Q: The target is a ChrR-like cupin domain-containing protein from Micromonosporaceae.

Target sequence: MDRLTMLDSAEIDRLPWWPVPGCPGVAAKDLWSAGDQHDALISYRPGCCTPGRPHLTAHQHIWVVAGSAMIAGRTAAAGSYLHVPPRTAHPITAGPQGCLLLQIHRPLPHGGEHPPTLG

Starting minibinder: QSELERFLRKRARFAGYDGEDEDEYTVKIDKNGNLVLYDKNGEPIAMIPKKFLSKDEKKKAKKLYPSIAQ

The two are predicted to dock like this:
């Protein structure tokens, strides 16, 4: 690990929340990025949802930091982890207390620009 | 491609807009002054709210991108 990044709770609290277009009550807070890799907190007010559009070129890892969410037909409480492979829909609906997710976006390795087209 | 547009496109990829049609996405300034990335069908898929743009970034965006019709 040649570039350590640390944000304490006060530093995280000062980062801005960005609205997610088309998803009322859902906002993102960017923690780290390098190239197309991206780590963010996603905040959902109670009952708010995201459609979980399949990523064609990326894995995502999702950790439930607080609250709960319905994901893949299951209630995932704080402490839950989900791996989302490419081309996998993952609609999320926040539980009655809302939820806070850590969402980690990891694109497939770049052989230049885009992964091969699937015929 | 400006830094603002690269940021918008990265945000869109995070939300699942990472397919072969990325070249058809367009950046416009909406009626509220937000900088918005639209898909080929005109749907918003990423946004930088006006309040998060610096004075210089607003000026640069107005030079580079059209406003959406009201």
């Amino acid at each position: 690990m040649d570039r350590l990044t640390m944000l304490d709770s006060a530093e995280i609290d000062r980062l801005p929340w960005w609205p997610v277009p088309g998803c009322p009550g859902v906002a993102a807070k960017d923690l780290w990025s390098a190239g197309d890799q991206h780590d963010a907190l996603i905040s959902y007010r109670p009952g708010c949802c995201t459609p979980g559009r399949p990523h064609l070129t990326a894995h995502q890892h999702i950790w439930v930091v607080a609250g709960s969410a319905m994901i893949a037909g299951r209630t995932a409480a704080a402490g839950s982890y989900l791996h989302v492979p490419p081309r996998t829909a993952h609609p999320i609906t926040a539980g009655p207390q809302g939820c806070l997710l850590l969402q980690i976006h990891r694109p497939l390795p770049h052989g230049g620009e885009h992964p091969p087209t699937l015929g | 491609q400006s830094e603002l547009e690269r940021f918008l496109r990265k945000r869109a990829r995070f939300a699942g807009y990472d397919g072969e049609d990325e070249d058809e996405y367009t950046v416009k300034i909406d009626k509220n002054g937000n900088l918005v990335l639209y898909d080929k069908n005109g749907e918003p898929i990423a946004m930088i709210p006006k309040k998060f743009l610096s004075k210089d970034e607003k000026k640069k965006a107005k030079k580079l991108y059209p406003s959406i019709a009201q």

A: All structures and outcomes here are computed predictions, and real binding may differ.

Q: What does F14W do? Binder Phe14, in the first helix, packs against target His38, Ala40, Ile42, Gln103 and His105.

A: It is predicted to stabilize the complex and joins the parent sequence, on which further swaps are made. Trp14 lies against target Ser33, Asp36 and His38, and its backbone hydrogen bond moves from Gln60 to His105. The larger ring may suit this neighboring surface better.

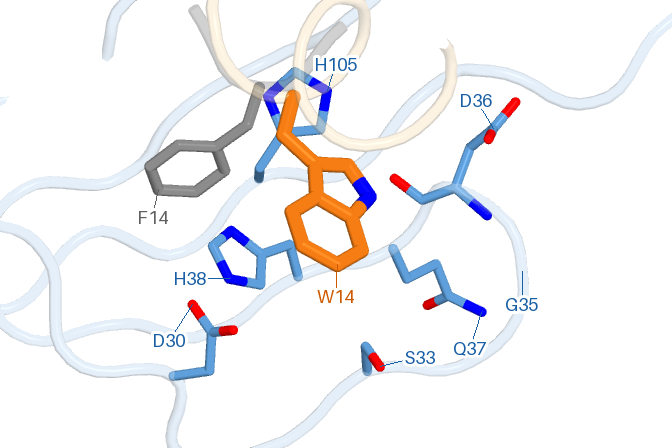
F14W near target Ser33, Asp36, His38 and His105, with the old side chain gray, the new one orange and target residues blue. Here and below, any dashes link polar atoms that lie close in one sampled model; the text counts only contacts that most of the models share.

Q: What about R13E/D18E/Y25F? Binder Arg13 forms a salt bridge with target Asp36, loop residue Asp18 hydrogen-bonds to the target's Leu56 backbone, and Tyr25 has no lasting contact.

A: This variant is a large predicted loss, with no reliable placement on the target. Glu13 might repel target Asp36, though the swaps cannot be separated.

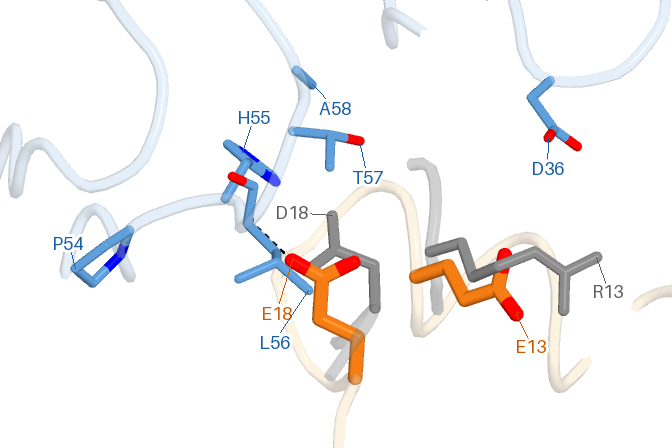
R13E and D18E near target Asp36, His55 and Leu56.

Q: And G16D? This loop glycine's backbone hydrogen-bonds to target Arg53 and His55.

A: It scores below the parent sequence. Asp16 keeps the bond to target Arg53, bonds to His55 and the Leu56 backbone, and touches His105. These contacts don't explain the loss; perhaps the loop needs glycine's flexibility.

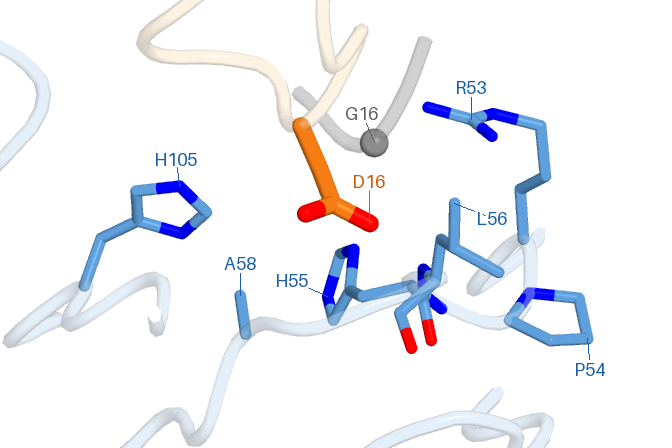
G16D near target Arg53, His55, Leu56 and His105.

Q: How does F7K/Y17D/D18N fare? Binder Phe7, on the helix, rests on target Trp18, while Tyr17 and Asp18 meet target Arg53 and Leu56.

A: It is expected to hurt badly, and the binder's position becomes uncertain. Replacing aromatic packing with charges is a plausible cause, but no swap is isolated.

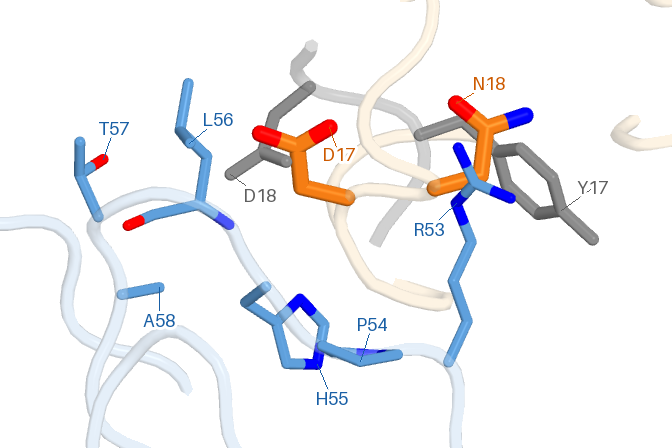
Y17D and D18N overlaid on the parent's pose, near target Arg53 and Leu56.

Q: What happens with R11M/Y17F/I48Q? Helix residue Arg11 pairs with target Asp30 and, like Ile48 in the third strand, touches target Trp18. Binder Tyr17 lies against target Arg53.

A: The variant is predicted to be very damaging and has no convincing docked arrangement. Losing the salt bridge or placing a polar amide by target Trp18 could each contribute.

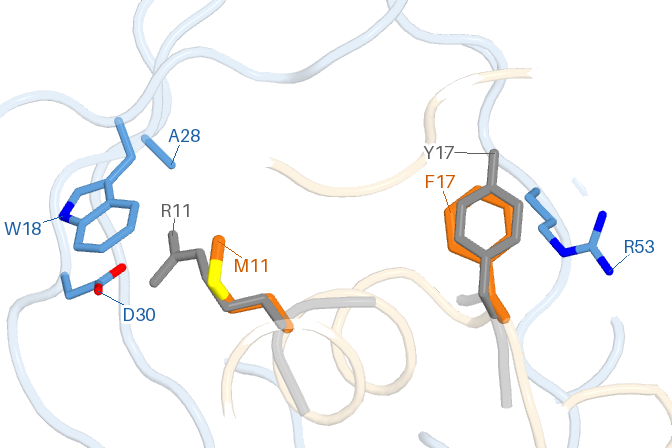
R11M and Y17F overlaid on the parent's pose, near target Trp18, Asp30 and Arg53.

Q: And I48Y, changing only that isoleucine beside target Trp18?

A: That is a predicted gain, and it is carried forward. Tyr48 still meets target Trp18, probably offering the indole a broader, flatter partner. Binder Trp14 also gains a hydrogen bond to the target's Gly35 backbone, while binder Gly16 loses its bond to His55.

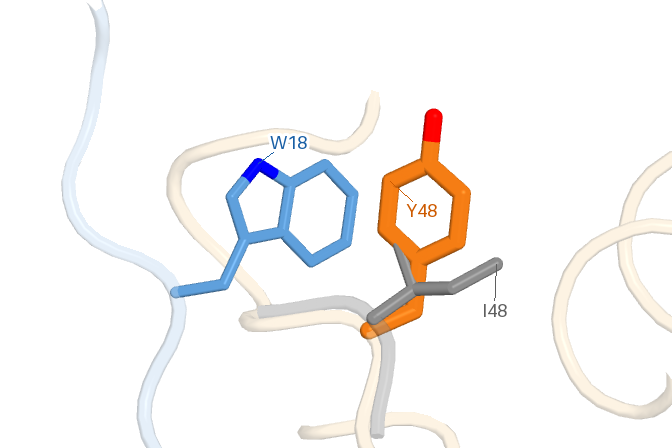
I48Y beside target Trp18.

Q: What of W14R/A15V/Y17L? Binder Trp14 sits against target Ser33, Asp36 and His38, Ala15 grazes target His55, and Tyr17 contacts target Arg53.

A: It scores far below the parent sequence, with no dependable pose. Losing the rings or crowding position 15 might be responsible.

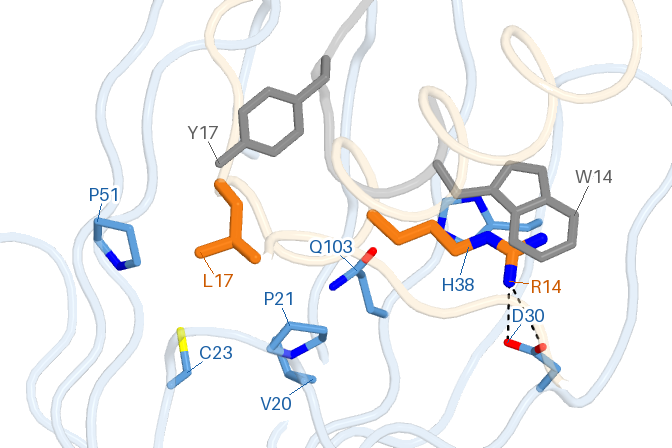
W14R and Y17L with target Val20, Pro21, Asp30 and His38.

Q: What does R11W do, at the arginine that meets target Trp18 and Asp30?

A: It is predicted to destabilize the complex severely, leaving the interface unresolved. Tryptophan cannot form the salt bridge and may be too bulky here.

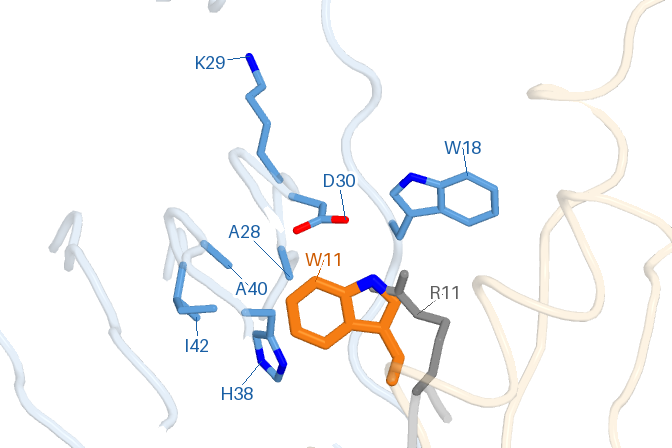
R11W near target Trp18, Asp30 and His38.

Q: And R13Y? Binder Arg13 pairs with target Asp36, and its backbone bonds to target His105.

A: This swap is expected to hurt. Tyr13 only brushes target His55 and His105, and binder Trp14 loses its packing against Asp36. Binder Lys10 picks up a salt bridge to that aspartate, apparently without making up the difference.

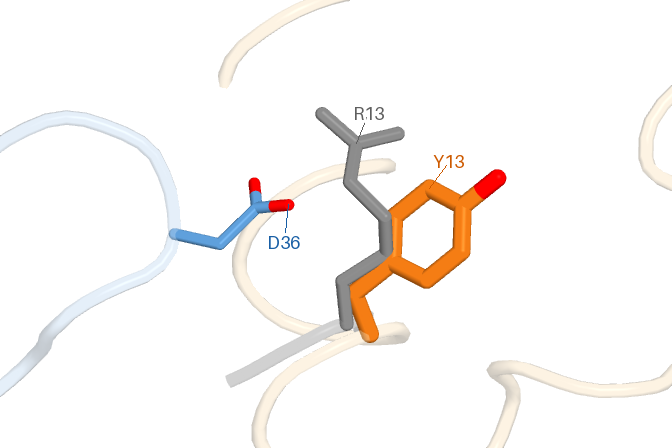
R13Y beside target Asp36.

Q: How about F52L, in the binder loop that covers target Pro16 and Trp18?

A: It is predicted to be tolerated, scoring about level, and the parent sequence keeps Phe52. Leucine reaches the same residues, so hydrophobic bulk may be enough.

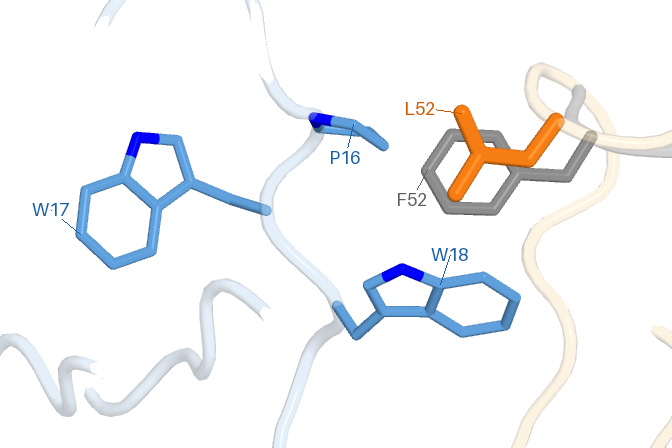
F52L near target Pro16, Trp17 and Trp18.

Q: And E20Q, at a loop glutamate with no persistent target contact?

A: The prediction hardly changes, and the swap is not kept. Gln20 also has no regular partner, which may be why its charge matters little.

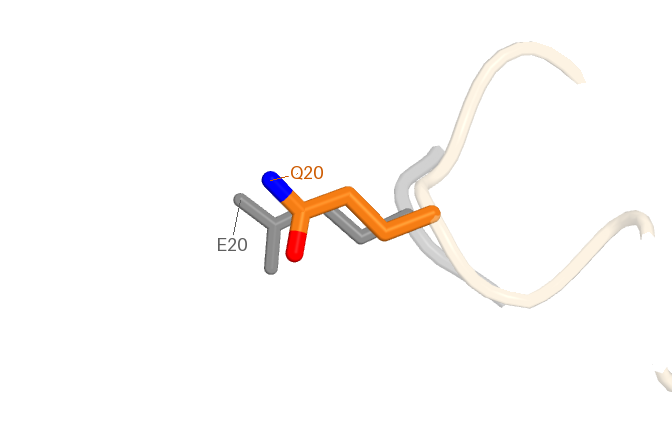
E20Q, with no target residue close enough to draw.

Q: What comes of G16F/P44N/P49S? The Gly16 backbone bonds to target Arg53. In other binder loops, Pro44 touches target Pro21, and Pro49 touches target Trp18 and Pro19.

A: The predicted loss is large, and no trustworthy pose emerges. Phenylalanine may crowd its loop, and removing the prolines may cost rigidity and nonpolar contact, but their shares are unknown.

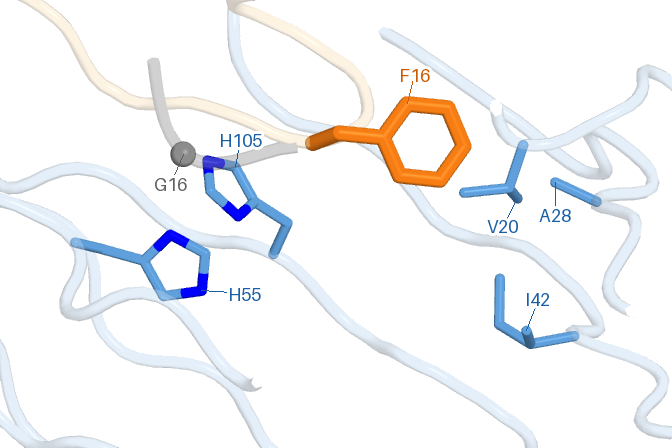
G16F overlaid on the parent's pose, near target Val20, Ile42, His55 and His105.

Q: What about E20Q/Y25W/K51E? None of these binder loop residues consistently touches the target.

A: The variant is predicted to be advantageous and becomes the parent sequence. Gln20 skims target Leu56, while Trp25 and Glu51 make no sustained contact. Binder Phe52 now reaches target Trp17, and binder Asp18 lets go of target Leu56 and Thr57. E20Q alone is neutral, so the other swaps or the combination presumably matter, though the contacts don't clearly show how.

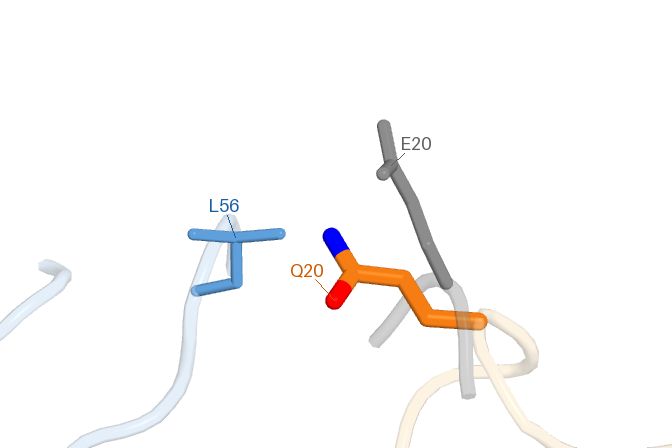
E20Q beside target Leu56.

Q: And R11L/P44E/A46M? Binder Arg11 meets target Trp18 and Asp30, while Pro44 and, faintly, strand residue Ala46 touch target Pro21.

A: It is expected to hurt greatly, and the binder cannot be placed with confidence. The missing salt bridge is one suspect, as is a charge beside target Pro21.

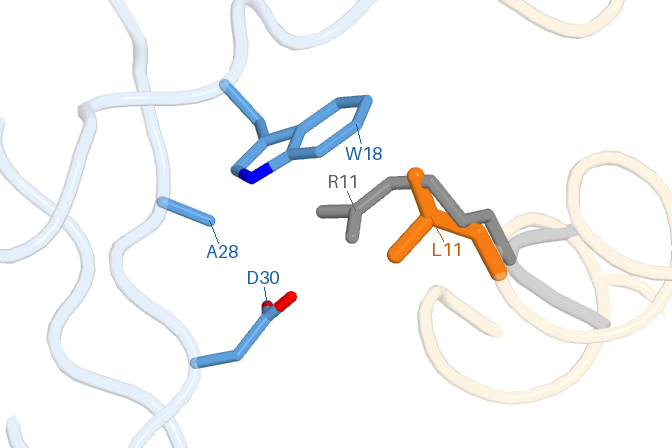
R11L overlaid on the parent's pose, near target Trp18, Ala28 and Asp30.

Q: What does F52L do now that Phe52 touches target Trp17 as well as Pro16 and Trp18?

A: Again it scores about level and is not adopted. Leu52 keeps target Pro16 and Trp18 but misses Trp17, suggesting that this contact adds little.

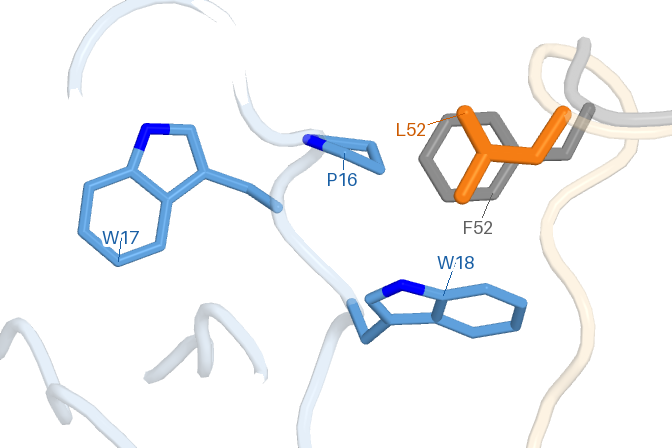
F52L beside target Pro16, Trp17 and Trp18.

Q: How does R11L fare alone, replacing the partner of target Trp18 and Asp30?

A: It is predicted to be highly damaging, with no well-defined pose. Leucine and tryptophan differ in size but both lack charge, which points to the salt bridge as the likely requirement.

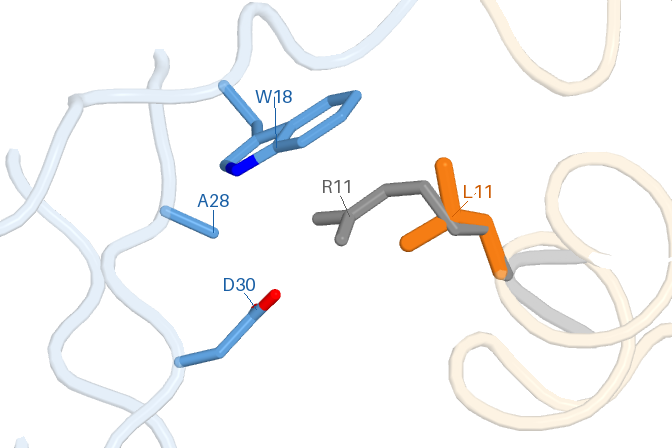
R11L laid onto the parent's pose, beside target Trp18, Ala28 and Asp30.

Q: And Y48Q, where the binder's tyrosine lies against target Trp18?

A: It scores far below the parent sequence. Gln48 still touches target Trp18, so contact alone seems insufficient. A polar amide probably covers the indole less well than isoleucine or tyrosine.

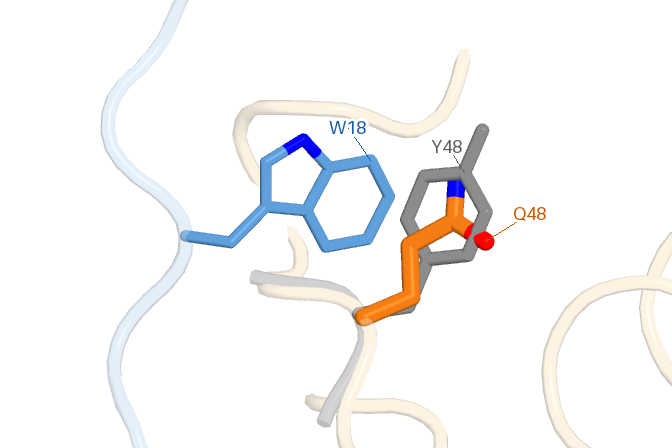
Y48Q beside target Trp18.

Q: Which design comes out best overall?

A: The one carrying F14W/E20Q/Y25W/I48Y/K51E, which scores far above the start and has a confidently predicted interface.

Its sequence: QSELERFLRKRARWAGYDGQDEDEWTVKIDKNGNLVLYDKNGEPIAMYPKEFLSKDEKKKAKKLYPSIAQ

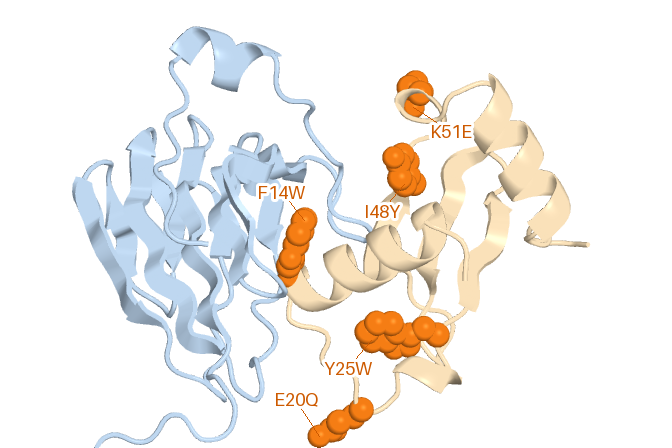
The final complex, with the target pale blue, the binder pale orange and side chains that differ from the start as orange spheres.

Q: What does this target want from a binder?

A: The predictions favor hydrophobic cover around target Trp18, supplied by binder Phe7, Tyr48, Pro49 and Phe52. Tyrosine outdoes isoleucine at 48, while leucine also serves at 52. Binder Pro44 and Met47 extend this patch over target Pro21 and Pro19.

On the helix, they favor Arg11 paired with target Asp30, Arg13 paired with target Asp36, and Trp14 against target Ser33, Asp36 and His38. In the following loop, glycine is preferred to aspartate at 16, and Tyr17 rests on target Arg53. Binder positions 7, 17, 44 and 49 change only alongside others, so their individual needs are less certain.

The predictions argue against removing either helix arginine at 11 or 13, especially Arg11, and against glutamine at 48. They also caution against judging a swap by its contacts alone, since a side chain can keep or add them and still be expected to hurt.